The binder covered a patch of strand and loop on an HPr family phosphocarrier protein from Robinsoniella, a surface mixing exposed backbone, acidic residues, arginines and hydrophobic side chains. The binder was an antibody Fv. Nothing here was measured at the bench: the structures were predicted, and each change in binding was judged from those computed models.

Target: MNRGMKINLNEVSKAQEFVKLCSTYEDDVNVYSGRYILDGKSIIGIFSADLSQTVQAEILTPDKAVADDFYTKISKYGVK

Starting Fv: VH: EVQLQQSGAELVKPGASVKLSCKASGYTFTGYRMHWVKQRPGQGLEWIGLINTDSGRTYYNEKFKTRATLTVDKSSSTAYMQLSSLTSEDSAVYYCARLPLITEGGYLDVWGTGTTVTVSS VL: QIVLTQSPALMAASPGEKVTITCSVSSSVSNSFLHWYQQKSETSPKPWIYGDDKLASGVPIRFSGSGSGTSYSLTISSLEAEDAATYYCQQNDGYLATFGGGTKLEIK

Folding the sequences together gives this model.
Amino acid sequence: MNRGMKINLNEVSKAQEFVKLCSTYEDDVNVYSGRYILDGKSIIGIFSADLSQTVQAEILTPDKAVADDFYTKISKYGVK
Amino acid sequence: EVQLQQSGAELVKPGASVKLSCKASGYTFTGYRMHWVKQRPGQGLEWIGLINTDSGRTYYNEKFKTRATLTVDKSSSTAYMQLSSLTSEDSAVYYCARLPLITEGGYLDVWGTGTTVTVSS
Amino acid sequence: QIVLTQSPALMAASPGEKVTITCSVSSSVSNSFLHWYQQKSETSPKPWIYGDDKLASGVPIRFSGSGSGTSYSLTISSLEAEDAATYYCQQNDGYLATFGGGTKLEIK
């Protein structure tokens, strides 16, 4: 599965910060974790995942400007 | 048992609005997205749109986005579709169907029994 | 806007025959998001094949799916009377979903 941006949310503070960021967008954010699609706006949903593994985050939006803004802001969680 | 119970048949006049309900039971309502599908008599399935039952975010087929409104009531685990400015072309069976959030097997796994809407003068 | 075109729209076949139904997709989609539903008269659609080639619960093994990118098919290796139905392909790659126009399969 190659959707959105690969990110690490392997610390509680990163996951909390990420959920807050997603919640600032009207558009939904999918977080692909193995076989599951998690809601990027749900703290309970995100903590249900194995966060020791890389996940992929995708914003579901037809607006390129919104997508570019989102991916710029989550790049700080990017895989190096 | 997972069920989607849809509201009863509607007989309405052209130009009116209708609000259909889809009550979910047997599962965590906010863990699945809800889709709505139209089927005219003898015709195929036509996707209307979906709603994220947790956030309330909606996505519509362009054909319906000016007349259809999807909403949810989380406290009653009920999804709604309102369709306005009805014409005879809106006479159809309307289904709700849920989508699990999984990468493999993310298909519409449970469908409601459908609500028949008949638009006639 | 992704359009799914099913072929044929209507067909009839005899018990025991091999049947193939096709679904052409206007833009490439991931196999994981291409699904098939079976619908019989006056009933809700039932999940049938998901993620291109996986059978939903209770679906007989005479059914199979295959395809990739823009071309997908549903095959019945040996048609049985209870297979008479309309079959729809569907894609939900992204935040939009679309259905094919359906293939009505009748028994001779």

Heavy and light chain residues carry the prefixes H: and L:, target residues carry none, and numbering runs sequentially along each chain.

Round 1 tried H:Y59->R + H:T103->P. H:Y59, in CDR-H2, lay against L60 and hydrogen-bonded to the backbone of D28 and L60. H:T103, in CDR-H3, touched M1 and R35 and paired with the R35 backbone. The variant scored far below the start and had no reliable pose. Proline lacks a backbone NH and could have spoiled the pairing, but either swap may have been responsible.

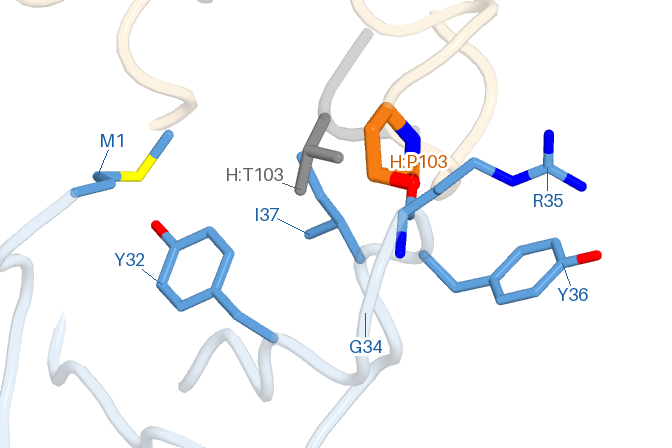
H:T103->P near M1 and R35, with the old side chain gray, the new one orange and target residues blue. Dashes in these pictures mark polar contacts in a single prediction; the text goes by what most predictions agree on, which may be fewer bonds.

Round 2 combined H:T103->V + L:D93->Y, replacing the same threonine and a CDR-L3 aspartate that formed a salt bridge with R3. The pair was predicted to be beneficial and became the working design. Valine kept the backbone bond and rested against R35 and I37, while tyrosine took over contact with M1 and R3 from L:F33. Added nonpolar contact may have outweighed the lost salt bridge, though neither swap was tested alone.

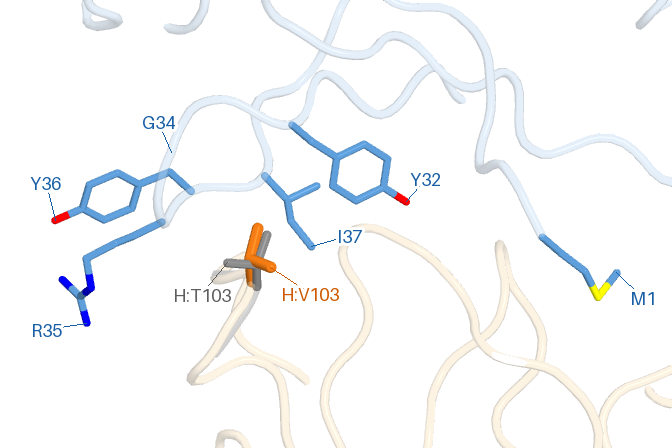
H:T103->V beside R35, Y36 and I37.

In round 3, L:Y95->F removed the hydroxyl from a CDR-L3 ring lying across L60, T61 and P62. It scored far below the working design. The pose moved, and phenylalanine reached only L60. The hydroxyl may have helped seat the ring, although no hydrogen bond was seen that would explain this.

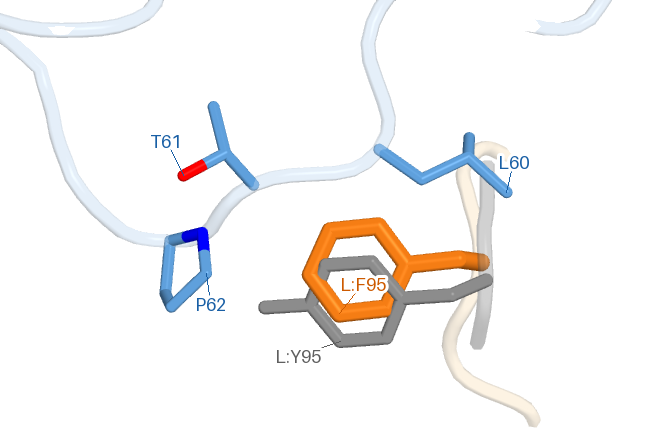
L:Y95->F beside L60, T61 and P62.

Round 4 made H:Y59->E, where tyrosine now both touched and hydrogen-bonded to D28 and L60. The swap was predicted to be strongly deleterious, leaving no trustworthy pose. Glutamate probably suited the site poorly, since it brought negative charge toward D27 and D28.

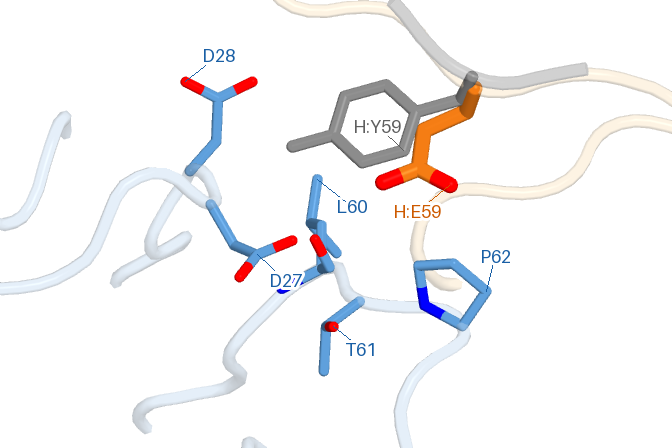
H:Y59->E laid onto the earlier pose, near D27, D28 and L60.

Round 5 paired H:Y59->F + L:G94->A, changing that tyrosine and a CDR-L3 glycine that only grazed E58 and L60. This variant fell far below the working design and could not be docked with confidence. The missing hydroxyl, a stiffer light chain loop, or both could have been the cause.

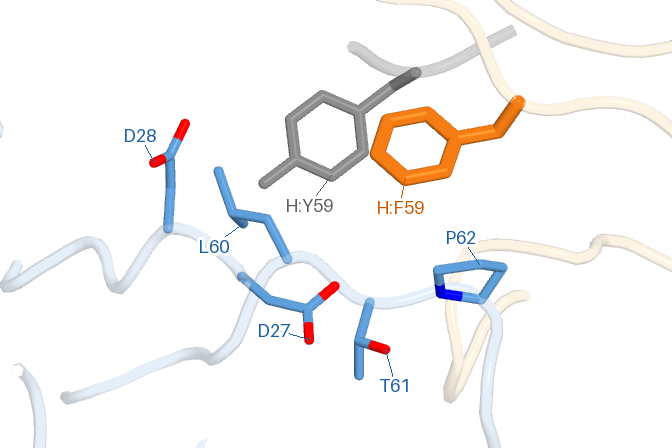
H:Y59->F near D28 and L60.

Round 6 tested H:N52->T + H:R57->T in CDR-H2. The asparagine hydrogen-bonded to D28, while the arginine lay against D27 and D28 and formed a salt bridge with D27. The predicted effect was severely deleterious, with no dependable pose. Short threonines likely could not replace these partners for the acidic loop, though their separate effects were unknown.

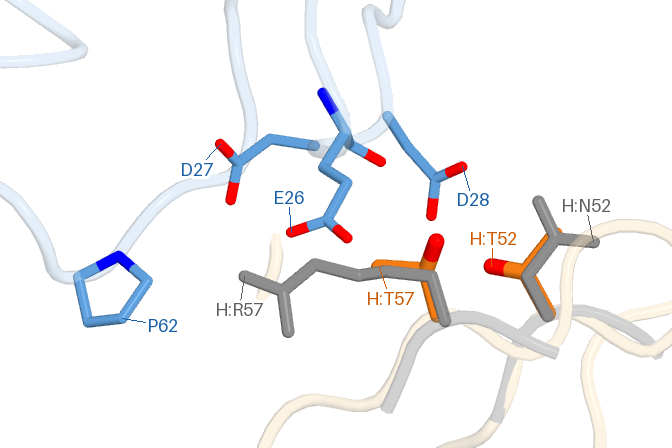
H:N52->T + H:R57->T laid onto the earlier pose, near E26, D27 and D28.

Round 7 turned to CDR-L1 with L:N31->G, at an asparagine that had no lasting contact with the target. The result scored below the working design. Glycine made no steady contact either, so the contacts did not explain the loss; extra loop flexibility was one possibility.

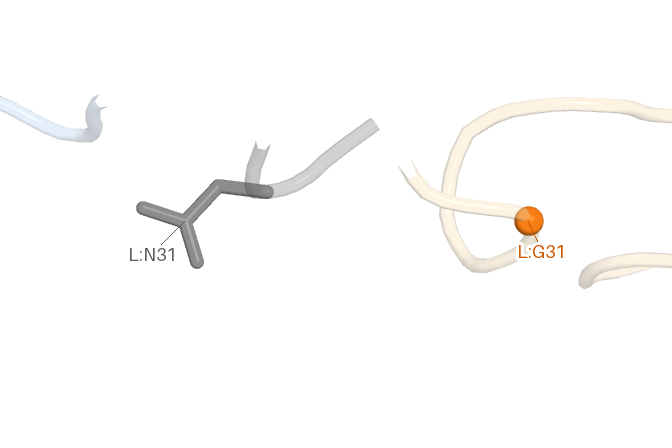
L:N31->G with the old binder laid onto the new pose and no target residue close enough to draw.

In round 8, H:I102->L altered a CDR-H3 residue that brushed R35, Y36 and I37. The swap was predicted to be deleterious. Leucine reached the helix at G45 and the pose shifted. New contacts formed with R35, Y36 and I37, but the backbone bonds from H:L101 to I37 and from H:Y59 to L60 disappeared. Moving the side chain's branch point apparently reseated the loop at a net cost.

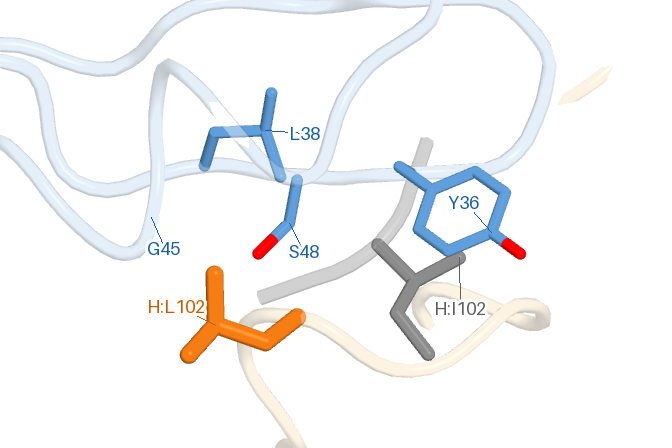
H:I102->L near Y36, L38 and G45, with the old binder laid onto the new pose.

Round 9 tried L:N31->K, again replacing the asparagine that had no steady partner. It scored below the working design. Lysine found no partner either, leaving the decline unexplained by contacts.

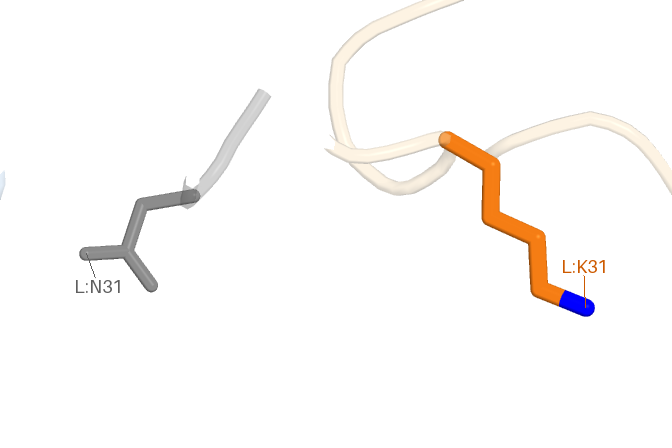
L:N31->K with the old binder laid onto the new pose and no target residue within drawing range.

Round 10 introduced H:V103->D, where valine paired with the R35 backbone and leaned on R35 and I37. The variant landed far below the working design. Aspartate formed no salt bridge with R35 and merely grazed Y36. The pose changed, bringing L:F33 onto Y32 and I37 but breaking backbone bonds to R35, I37 and L60. This position seemed to prefer an uncharged, beta-branched residue, a type well suited to extended backbone.

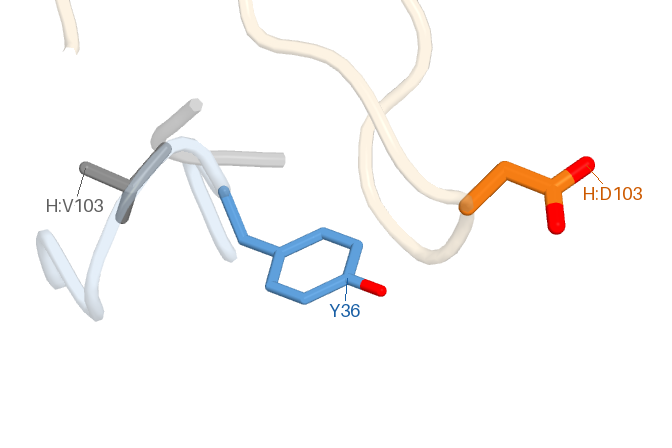
H:V103->D near Y36, with the old binder laid onto the new pose.

Round 11 put an aromatic ring in place of the unengaged CDR-L1 asparagine, with L:N31->F. It scored above the working design and replaced it. Phenylalanine settled against Q56, and neighbouring L:S30 gained a hydrogen bond to the M1 backbone, although H:V103 lost touch with I37. The ring plausibly filled a gap that asparagine, glycine and lysine had left open.

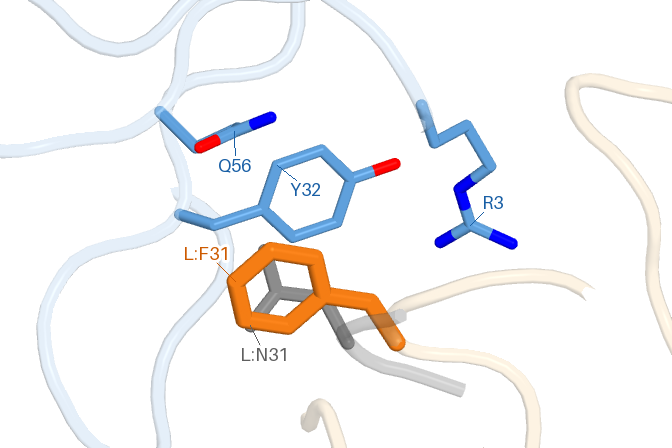
L:N31->F near R3, Y32 and Q56.

Round 12 joined H:R57->G + L:Y95->F. The arginine lay along E26 and D27, salt-bridged to the latter, and the tyrosine covered L60 through P62. Together the swaps were predicted to be strongly deleterious, and no reliable pose emerged. L:Y95->F had already been costly alone, so the arginine's share could not be judged.

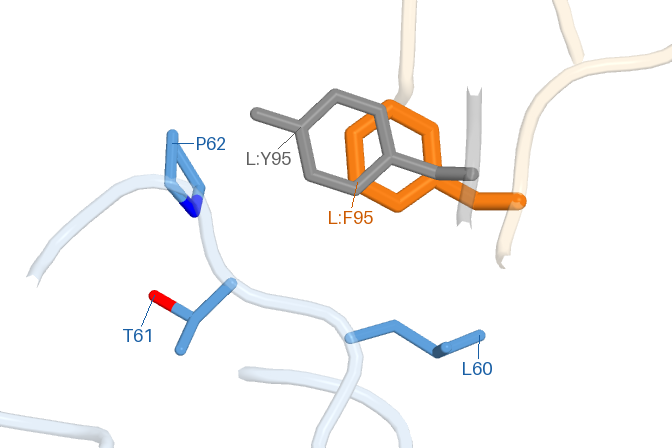
L:Y95->F next to L60, T61 and P62.

Round 13 isolated H:Y59->F, at the tyrosine that touched L60 and bonded to the D28 and L60 backbone. It scored far below the working design. The ring rested on both residues, but the hydrogen bonds were gone, as were backbone bonds between CDR-L1 and M1. In this design, the hydroxyl appeared to steady the wider interface.

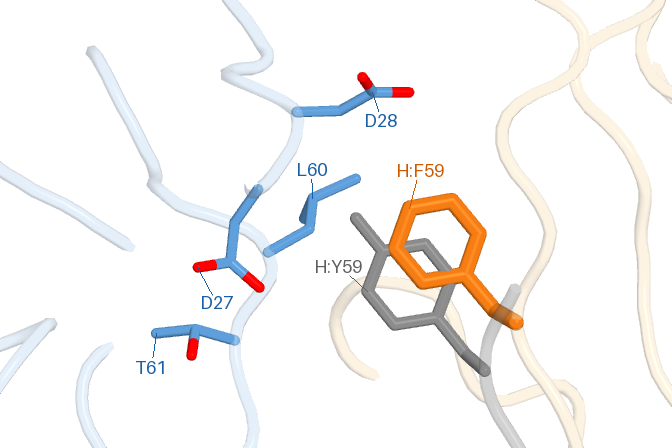
H:Y59->F beside D28 and L60.

In round 14, H:N52->Y enlarged the residue that touched and hydrogen-bonded to D28. The prediction was sharply deleterious, with no credible pose. Tyrosine was probably too bulky to reproduce the close fit of asparagine.

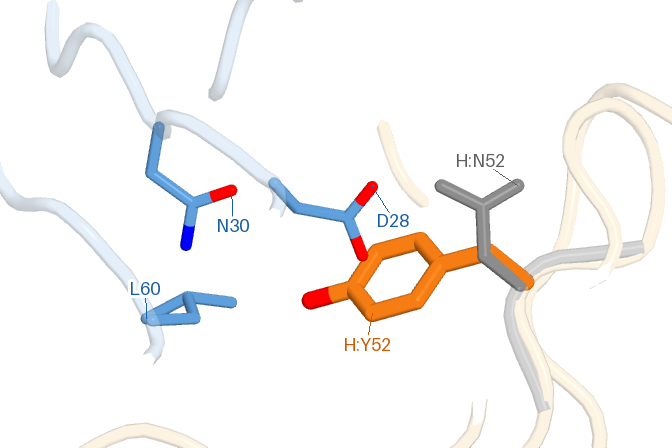
H:N52->Y laid onto the earlier pose, near D28, N30 and L60.

Round 15 tried H:Y59->L, exchanging the tyrosine anchored on D28 and L60 for an aliphatic side chain. This scored far below the working design. Leucine touched L60 and P62, but here nonpolar contact evidently did not make up for the missing hydrogen bonds.

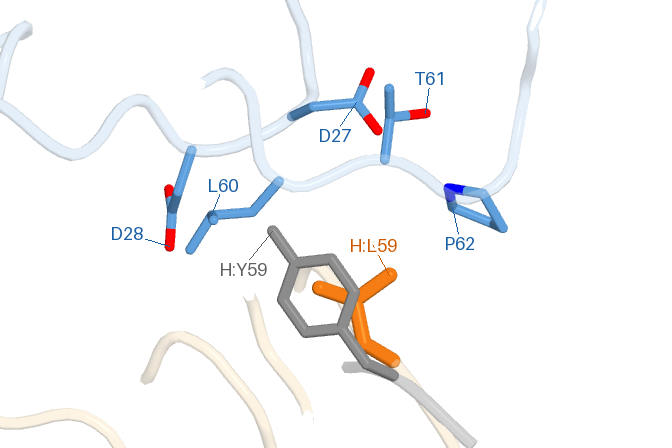
H:Y59->L beside D28, L60 and P62.

Round 16 made H:G105->A, at a CDR-H3 glycine with no persistent target contact. The swap was predicted to be beneficial and was carried forward. Alanine paired with the R35 backbone and H:I102 came to rest on L38. The pairing had slid along the loop, with H:V103 now bonded to I37. Alanine's more restricted backbone may have favored this arrangement.

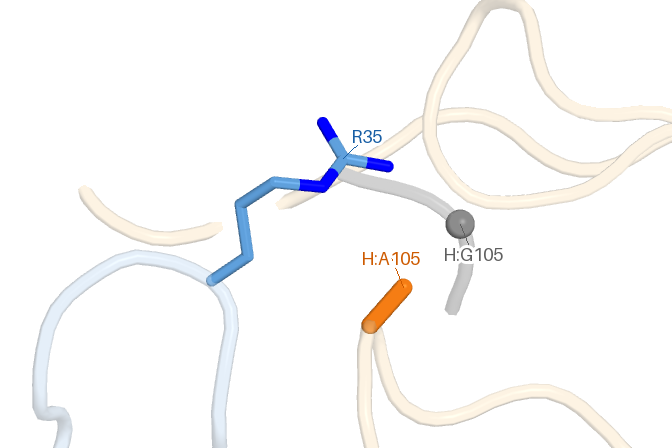
H:G105->A beside R35.

Round 17 repeated H:Y59->L in the new working design, where tyrosine still touched L60 and bonded to the D28 and L60 backbone. This time it was predicted to be about neutral, and tyrosine was retained. Leucine again touched L60 and P62, while the L:F31 backbone gained a hydrogen bond to R3. Perhaps the rearranged CDR-H3 made the complex less dependent on the tyrosine, a reminder that a swap's effect can depend on its background.

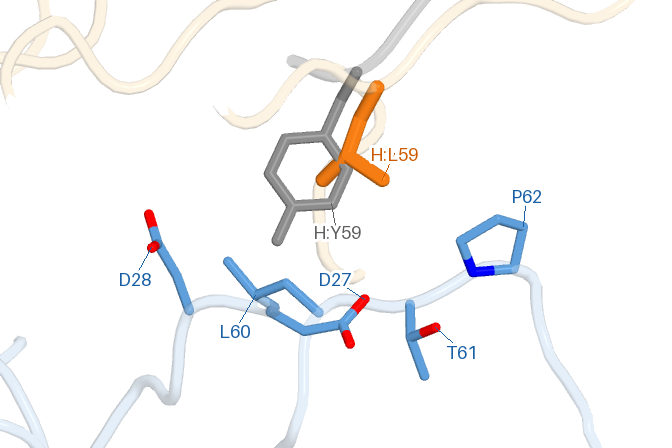
H:Y59->L near L60, T61 and P62.

The best design overall came from round 16 and carried H:T103->V + H:G105->A + L:N31->F + L:D93->Y. It scored far above the start, with a confidently predicted interface.

Final Fv: VH: EVQLQQSGAELVKPGASVKLSCKASGYTFTGYRMHWVKQRPGQGLEWIGLINTDSGRTYYNEKFKTRATLTVDKSSSTAYMQLSSLTSEDSAVYYCARLPLIVEAGYLDVWGTGTTVTVSS VL: QIVLTQSPALMAASPGEKVTITCSVSSSVSFSFLHWYQQKSETSPKPWIYGDDKLASGVPIRFSGSGSGTSYSLTISSLEAEDAATYYCQQNYGYLATFGGGTKLEIK

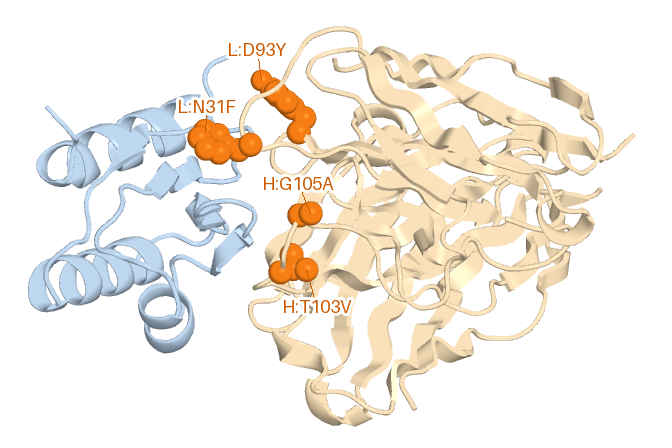
The final complex, with the target pale blue, the binder pale orange and side chains that differ from the start as orange spheres.

For this target, the predictions favored polar partners along the acidic stretch from E26 to D28: a compact asparagine at H:52 and, less firmly established, arginine at H:57, alongside the untested H:R33. Tyrosine was the safest choice at H:59, where it bonded to exposed backbone, and was preferred to phenylalanine at L:95, over L60 to P62.

Along R35 to L38, the models favored a CDR-H3 able to pair backbone to backbone, with isoleucine at H:102, uncharged, beta-branched valine at H:103 and alanine at H:105. Aromatic rings suited the light chain's side of the site: phenylalanine at L:31 against Y32 and Q56, and tyrosine at L:93 against M1 and R3, the latter supported only together with the valine.

The predictions argued against acidic residues at H:59 or H:103, bulk at H:52, leucine at H:102, and glycine or lysine at L:31. They also discouraged dropping either key tyrosine hydroxyl, though leucine at H:59 became tolerable once H:A105 was in place.